Engineer: The target is the quinol monooxygenase YgiN from Sphingomonadales, possibly just one domain of it, and the binder is a nanobody.

Target sequence: MILVVGTVRIADGGFEKAAEAMEKNIKATRAEDGCIRYAYARDVLDPQVMHVSEAWRDMDALKAHGKSAHMAEWGKAIASIGASERDLRIYDTDEGTPI

Starting nanobody: QVQLQESGGGLVQAGGSLRLSCAASGNIFNIWDMGWYRQAPGKEREFVAAIYGDGSTDYADSVKGRFTISRDNAKNTVYLQMNSLKPEDTAVYYCASGFGSYWGQGTQVTVSS

Backbone model:
């Protein structure tokens, strides 16, 4: 299983400006074969910080996601949200143990 | 912050060749994937080619056999060699990395008949 986890800083107003594009991209991504989890969330203590949490069946599923039409469309919206300080990492791991 | 800069675009006659470059700069460690997308006027942005950290490559069917992606890890640079260019290849070409997380500003490629 592949995890993609990290944060990005969104300029003031960027989240609201891109909200429709984010929803469209998230819905399309969650429908992909091999998508286990795909979520964006705002940090409680810093409203400019967005947490990214993704889980994919394997690397081939993540590669297919990167080639998708909806990710290419999302790329157009990224510039409008004022994204900076991006810190995302890929982890090759198991499903984890429920606690 | 990662910055991606495309170069090498221009005007070329059909059947010609062009080489695009994308240099990554900033606080970049271990760029695993780099690739190219393109957008023609009035069309959606579409995938062109990608190269990955495991050395594998992907190509859109429309460019297979004509375009070649390669990378120079020492320079954090990816190249797109475009041969046998067609008017249909006319577009703004964008470099991308981080599975769509980082994008360049684009470089114009125009193929005249």
């Amino acid at each position: 299983m592949i995890l993609v986890v990290g944060t990005v800083r969104i300029a003031d107003g960027g989240f609201e400006k891109a909200a429709e594009a984010m929803e469209k991209n998230i819905k399309a991504t969650r429908a992909e074969d091999g998508c286990i989890r795909y979520a964006y969330a705002r940090d409680v203590l810093d409203p400019q910080v967005m947490h990214v949490s993704e889980a994919w069946r394997d690397m081939d599923a993540l590669k297919a996601h990167g080639k998708s039409a909806h990710m290419a469309e999302w790329g157009k919206a990224i510039a409008s949200i004022g994204a900076s300080e991006r810190d995302l990492r890929i982890y090759d791991t198991d499903e984890g143990t429920p606690i | 912050q990662v910055q991606l800069q495309e170069s090498g675009g221009g005007l070329v006659q059909a059947g010609g060749s062009l080489r695009l470059s994308c240099a990554a700069s900033g606080n970049i460690f271990n760029i695993w994937d780099m690739g190219w997308y393109r957008q023609a006027p009035g069309k959606e942005r579409e995938f062109v080619a990608a190269i990955y950290g495991d050395g594998s490559t992907d190509y859109a069917d429309s460019v297979k056999g004509r375009f070649t992606i390669s990378r120079d890890n020492a320079k954090n640079t990816v190249y797109l060699q475009m041969n046998s260019l067609k008017p249909e290849d006319t577009a703004v070409y964008y470099c991308a990395s981080g599975f769509g997380s980082y994008w360049g500003q684009g470089t114009q490629v125009t193929v005249s008949s």

Where does it sit?

Analyst: Against a helical stretch of the target that includes Leu62, Lys63, Lys67 and Ala72, extending to the loop residue Arg86 and the strand residue Ile90. All three CDRs take part, along with some framework. Numbering runs sequentially along each chain, with no antibody scheme. The structures and effects on binding are all computed, and none is measured.

Engineer: The first substitution is D54N in CDR2, where Asp54 forms a salt bridge with target Lys63. What happens?

Analyst: It is predicted to be severely damaging, and the variant has no reliable pose. Asparagine keeps the size but drops the charge, so the pairing with lysine probably matters.

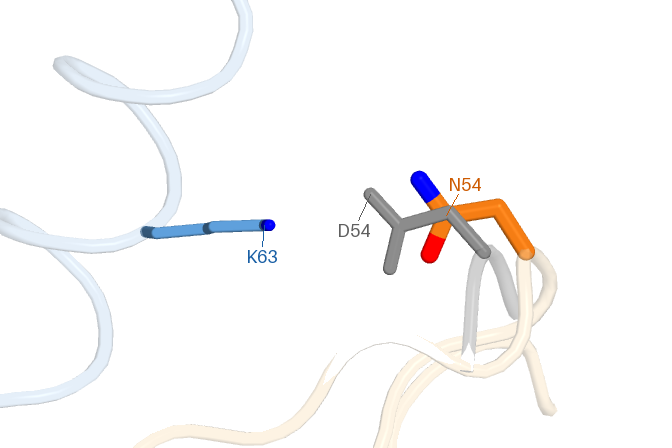
D54N beside target Lys63, with the old side chain gray, the new one orange and target residues blue. Here and below, any dashes link polar atoms that lie close in one sampled model; the text counts only contacts that most of the models share.

Engineer: What about Y102P in CDR3? Tyr102 lies against target Arg86 and hydrogen-bonds to its backbone.

Analyst: Heavy damage is predicted, with no trustworthy placement of the nanobody. Proline restricts the backbone and has no amide hydrogen, which may distort this end of the loop.

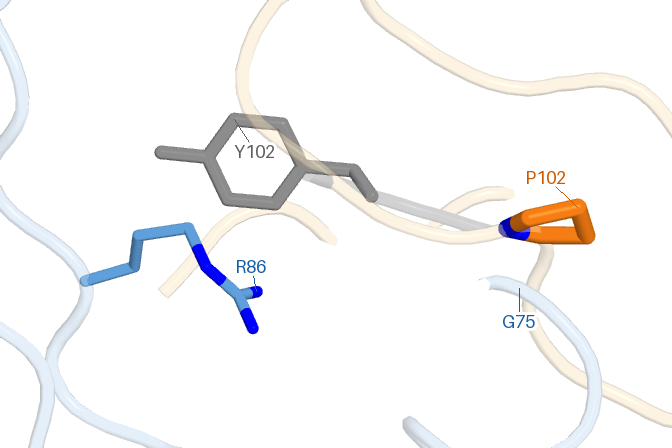
Y102P overlaid on the earlier pose, with target Gly75 and Arg86.

Engineer: Take F99W with S101P, both in CDR3. Phe99 rests on target Leu62 and Ile90, and Ser101 on Arg86.

Analyst: The pair is predicted to be very damaging, leaving the pose uncertain. The larger ring could crowd its site, or proline could bend the loop; the effects can't be separated.

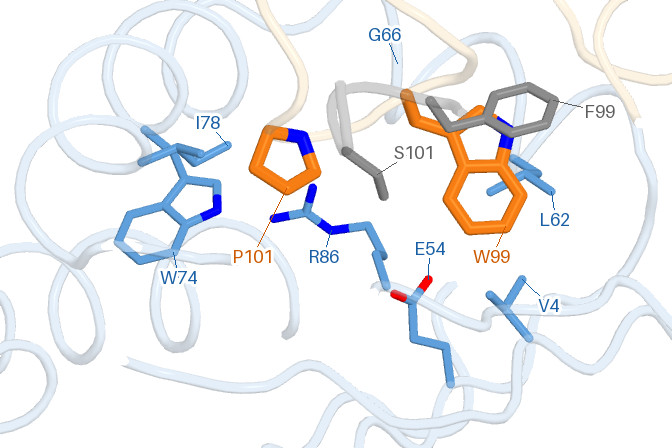
F99W and S101P overlaid on the earlier pose, near target Leu62, Trp74 and Arg86.

Engineer: And D54T, at the aspartate paired with target Lys63?

Analyst: That is predicted to be plainly damaging. Thr54 finds no lasting contact, and binder Ser101 loses its packing on target Arg86 while Tyr102 loses its hydrogen bond there. Both neutral replacements fare badly, which points to the charge. The starting design remains the running best.

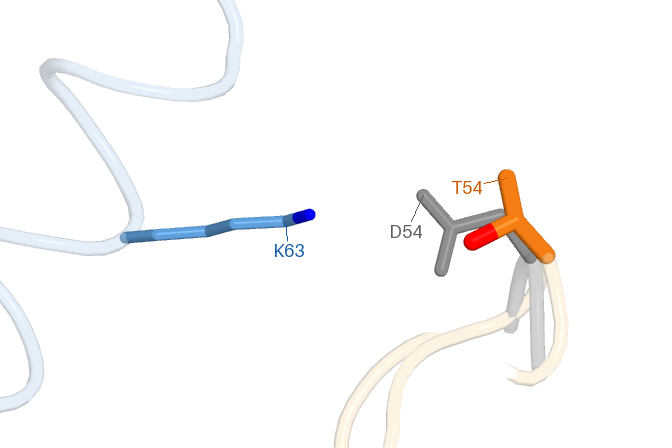
D54T with target Lys63.

Engineer: How does Y52L with F99Y fare? Tyr52 in CDR2 leans on target Lys63, and Phe99 on Leu62 and Ile90.

Analyst: Together they are predicted to be severely damaging, and no convincing complex emerges. Leucine removes a flat face from the lysine, while tyrosine brings a hydroxyl to a greasy patch. Either could be responsible.

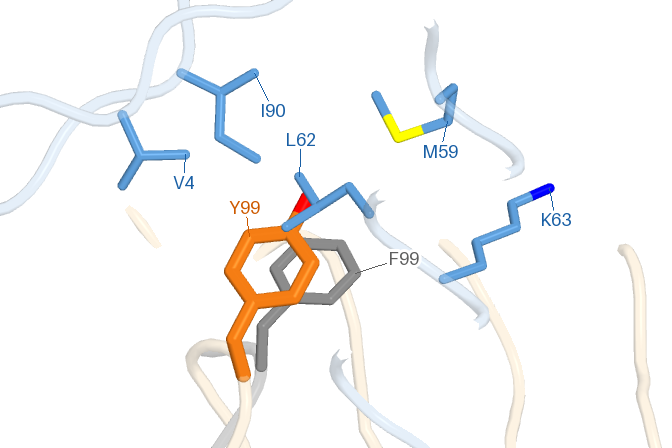
F99Y overlaid on the earlier pose, near target Met59, Leu62, Lys63 and Ile90.

Engineer: What does Y102Q do to the tyrosine that packs and hydrogen-bonds at target Arg86?

Analyst: It is predicted to be clearly advantageous, and becomes the running best. Gln102 still lies against Arg86, without the backbone hydrogen bond. Binder Phe99 loses target Ile90, and Ser101 stops packing on Arg86. These contacts don't explain the gain, though they suggest proline's problem is something other than the missing ring or bond.

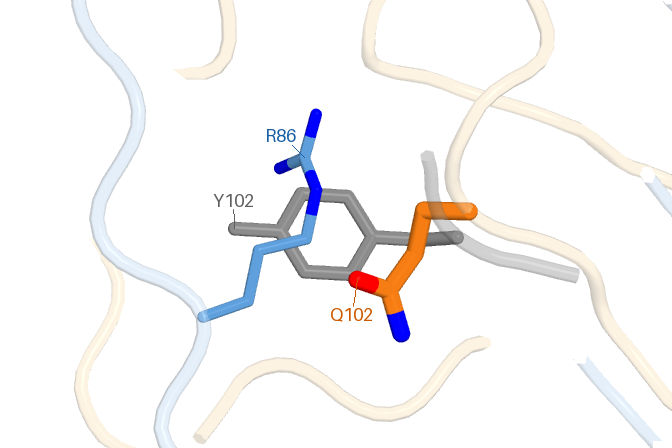
Y102Q with target Arg86.

Engineer: With Gln102 in place, consider S56W in CDR2. Ser56 hydrogen-bonds to target Lys63.

Analyst: It is predicted to be tolerated, with no real change, so the running best stands. Trp56 only grazes Lys63, and binder Gln1 loses a hydrogen bond to the backbone of target Glu85. The serine's bond appears dispensable.

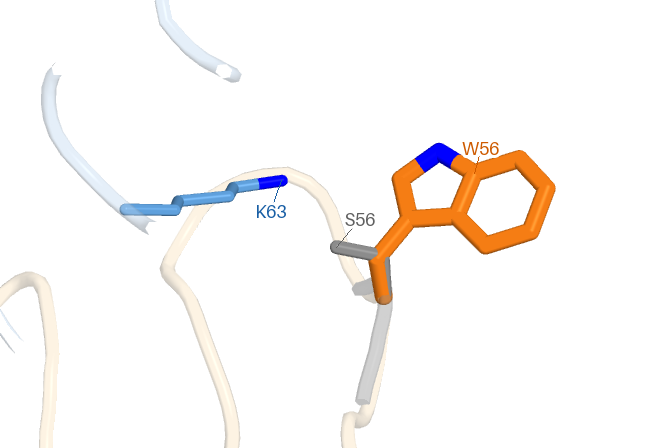
S56W with target Lys63.

Engineer: What about G98E with G100E in CDR3? Gly98 just brushes target Arg86, and Gly100 is in faint contact with Met71 and Gly75.

Analyst: The prediction is severe damage, with no dependable pose. Position 98 may need glycine's flexibility, or a charge may be unwelcome beside the methionine.

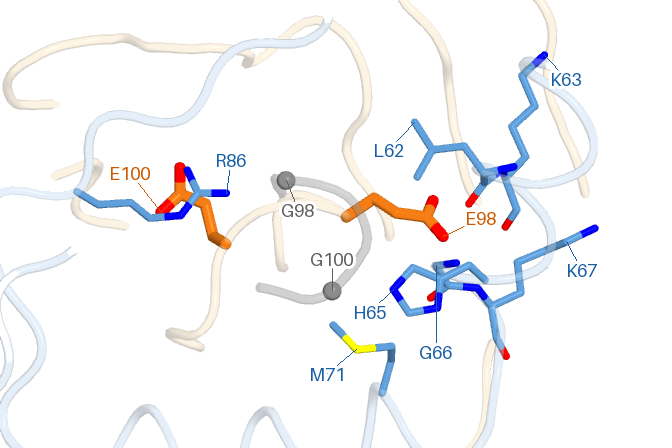
G98E and G100E overlaid on the earlier pose, near target Gly66, Met71 and Arg86.

Engineer: And F99E alone? In the running best, Phe99 sits against target Met59, Leu62 and Lys63.

Analyst: This is predicted to be highly damaging, and the placement becomes unreliable. Even with a lysine nearby, a carboxylate is probably a poor replacement for a ring covering nonpolar side chains.

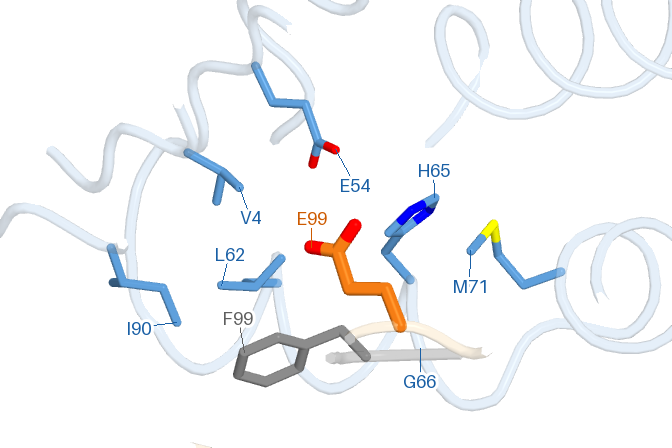
F99E among target residues including Leu62, His65 and Ile90.

Engineer: Next is W32F with F99T. Trp32 in CDR1 covers target Met59, Lys63 and Ile90, and Phe99 covers Met59, Leu62 and Lys63.

Analyst: The combination is predicted to be badly damaging, without a credible pose. Both side chains shrink over the same patch, plausibly stripping away hydrophobic contact, but neither can be blamed individually.

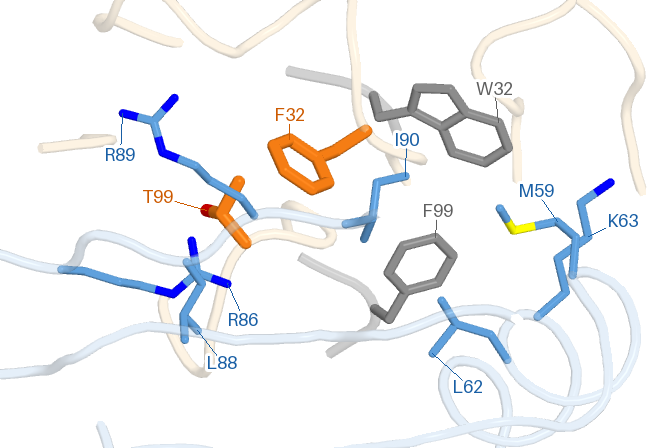
W32F and F99T overlaid on the earlier pose, near target Met59, Leu62, Lys63 and Ile90.

Engineer: What happens with S101W? Ser101 now hydrogen-bonds to target Arg86.

Analyst: A plainly advantageous effect is predicted, and this variant takes over as the running best. Trp101 reaches target Val8, Tyr40, Met50, Val52 and Leu88 on the strands, Met71, Trp74 and Ile78 on the helical side, and Arg86. It appears to fill a largely hydrophobic pocket that serine is too small to use, and burying the indole likely outweighs the lost hydrogen bond.

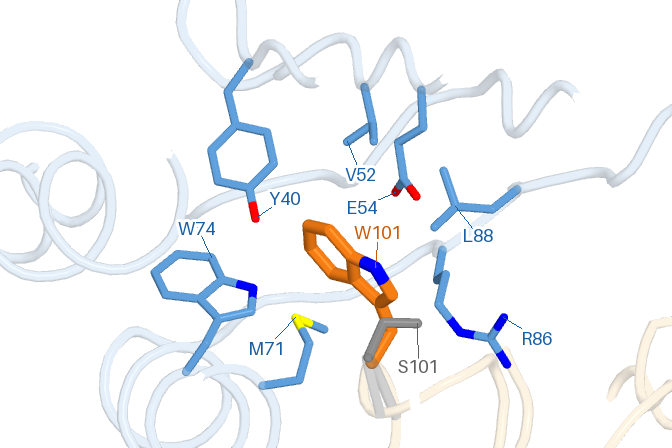
S101W with target residues including Tyr40, Val52, Met71, Trp74 and Leu88.

Engineer: Building on Trp101, how about G100L? Gly100 hardly reaches target Met71 and Gly75.

Analyst: It is predicted to be tolerated but no better, and isn't kept. Leu100 meets target Gly66 and Met71, and binder Gln39 picks up Lys76. Meanwhile binder Gln1 lets go of Ser84 and Glu85, and Phe99 of Lys63, so gains and losses may cancel.

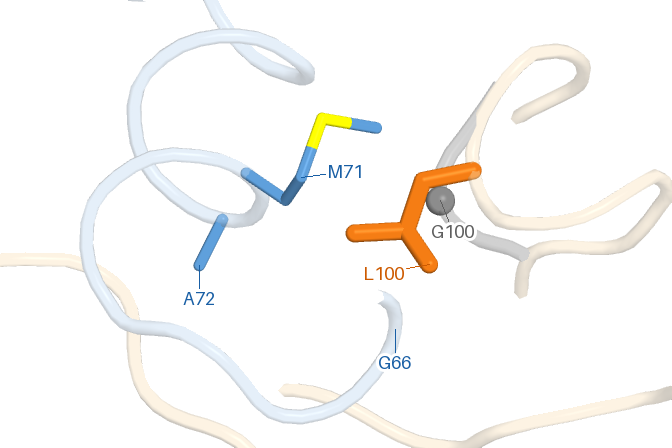
G100L with target Gly66, Met71 and Ala72.

Engineer: And G98E with G100Y? Gly98 has no persistent contact here, and Gly100 skims target Met71 and Gly75.

Analyst: They are predicted to be strongly damaging. Yet Glu98 forms a salt bridge with target Arg86, and Tyr100 lies on Gly66 and Met71, hydrogen-bonding to the Gly66 backbone. Binder Trp103 gains a bond to the backbone of target Gly75 but leaves Ala72, and Phe99 leaves Lys63. The contacts don't account for so large a drop. Both variants carrying G98E fare badly, making it a suspect, though it never appears alone.

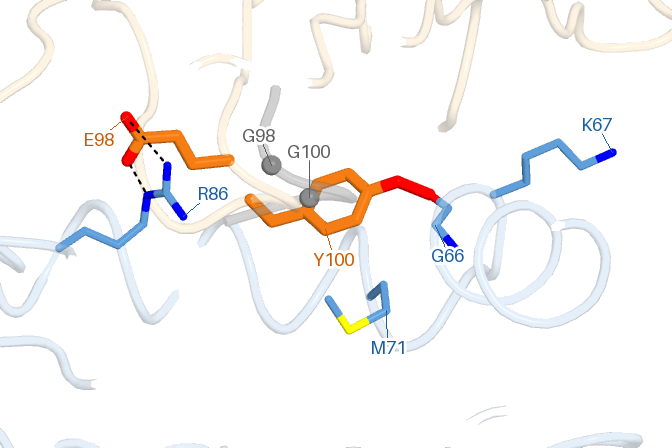
G98E and G100Y with target Gly66, Lys67, Met71 and Arg86.

Engineer: What about S97Q in CDR3, where serine makes no consistent contact with the target?

Analyst: The substitution is predicted to be tolerated and essentially neutral, so Ser97 stays. Gln97 hydrogen-bonds to target Arg86, and binder Gln1 to that residue's backbone. Such bonds may do little more than replace bonds to water.

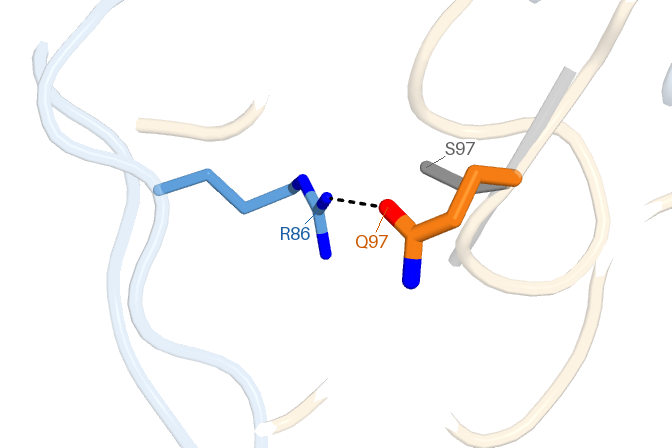
S97Q with target Arg86.

Engineer: Consider F99A. Phe99 currently touches target Leu62, Lys63, Gly66 and Ile90.

Analyst: It is predicted to be clearly damaging. Ala99 makes only glancing contact with target Gly66 and Met71, although binder Trp32 picks up Leu62. Alanine adds neither charge nor bulk, so the ring's own packing seems to matter.

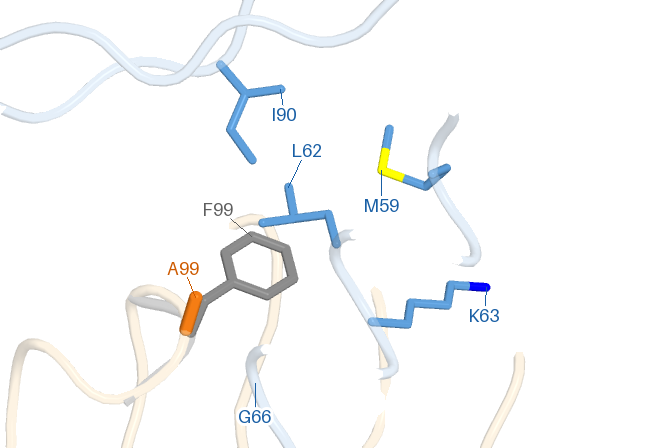
F99A with target Met59, Leu62, Lys63, Gly66 and Ile90.

Engineer: How does G100V compare with the glycine and its light touch on target Met71 and Gly75?

Analyst: Valine is predicted to be tolerated, about level with the running best, and isn't adopted. It rests on Met71. As with leucine, there seems to be room for a nonpolar group but little reward.

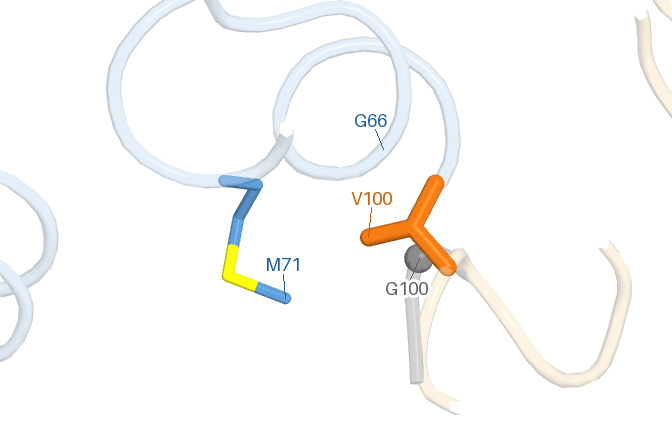
G100V with target Gly66 and Met71.

Engineer: And D58W in CDR2? Asp58 lies against target Lys67 and forms a salt bridge with it.

Analyst: The predicted effect is plainly damaging. Trp58 lies along target Lys63 and Lys67, but the added surface apparently can't repay the lost charge pair.

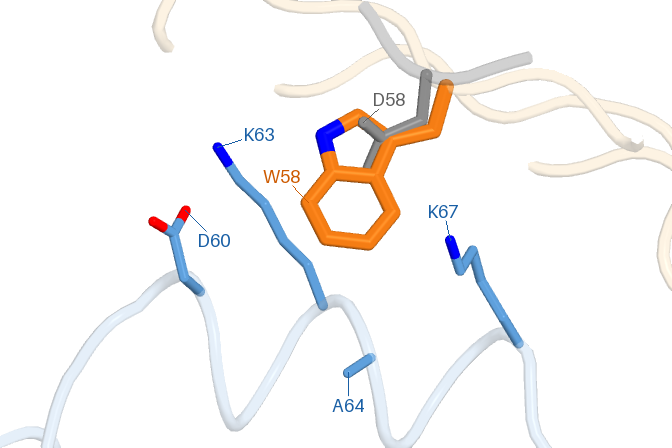
D58W with target Asp60, Lys63, Ala64 and Lys67.

Engineer: What about S56V with G100P? Ser56 hydrogen-bonds to target Lys63, and Gly100 sits loosely by Met71 and Gly75.

Analyst: This pair is predicted to be clearly advantageous, and both enter the running best. Val56 scarcely contacts Lys63, while Pro100 settles against target Gly66 and Met71. Leucine reaches those same residues without benefit, so if proline helps, it may be by stiffening the loop beside Trp101. Neither substitution appears alone, so the credit stays with the pair.

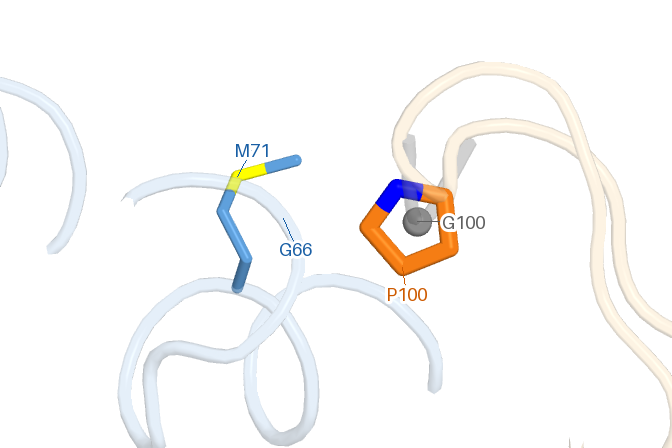
G100P with target Gly66 and Met71.

Engineer: What does Y52E do, given that Tyr52 leans on target Lys63?

Analyst: It is predicted to be severely damaging, with no well-defined pose. Glutamate could in principle pair with lysine, but it removes the ring and adds negative charge near binder Asp54 and Asp58. Losing the ring is the feature shared with the Y52L variant.

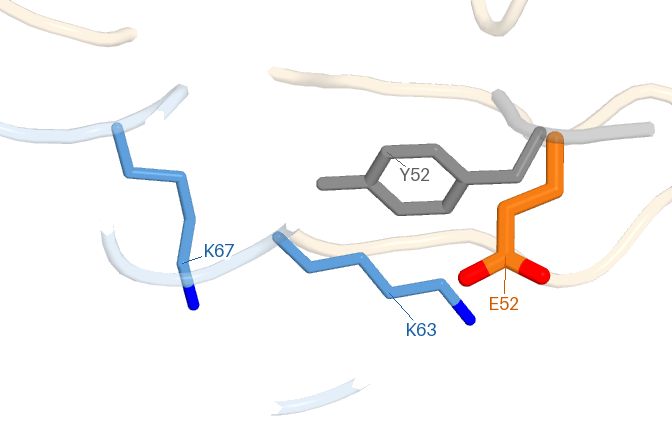
Y52E overlaid on the earlier pose, with target Lys63 and Lys67.

Engineer: Which design is best overall?

Analyst: The one carrying S56V, G100P, S101W and Y102Q. It is predicted to be far better than the start, with a confidently modelled interface.

Final nanobody: QVQLQESGGGLVQAGGSLRLSCAASGNIFNIWDMGWYRQAPGKEREFVAAIYGDGVTDYADSVKGRFTISRDNAKNTVYLQMNSLKPEDTAVYYCASGFPWQWGQGTQVTVSS

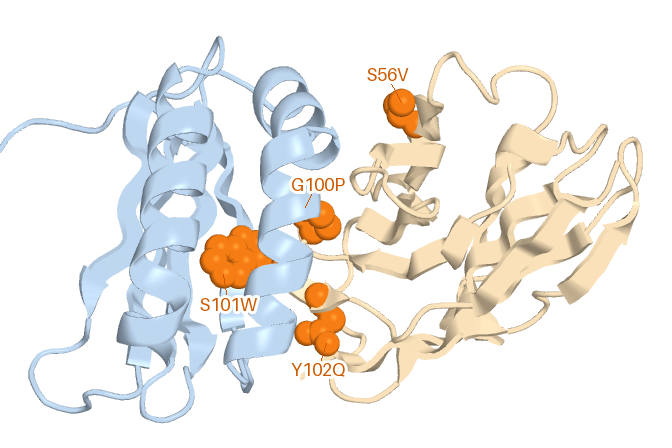
The final complex, with the target pale blue, the binder pale orange and side chains that differ from the start as orange spheres.

Engineer: So what does this target want from a binder?

Analyst: The predictions favor tryptophan at binder position 101, filling the hydrophobic pocket between the target's strands and helices, and phenylalanine at 99, against target Leu62. They favor aspartates at 54 and 58, paired with target Lys63 and Lys67, and tyrosine at 52 alongside Lys63. Binder Trp32 covers target Met59 and Ile90, though its contribution is never isolated. Framework residues Tyr37, Arg45, Phe47 and Trp103 also meet the helical face, but go untested.

Glutamine is favored at 102, and proline at 100 together with valine at 56. Positions 56, 97 and 100 each accept some change. The predictions argue against neutralizing either aspartate, shrinking or charging position 99, placing glutamate at 52 or proline at 102, and, less certainly, putting glutamate at 98. An extra hydrogen bond or salt bridge to target Arg86 is no assurance of better predicted binding.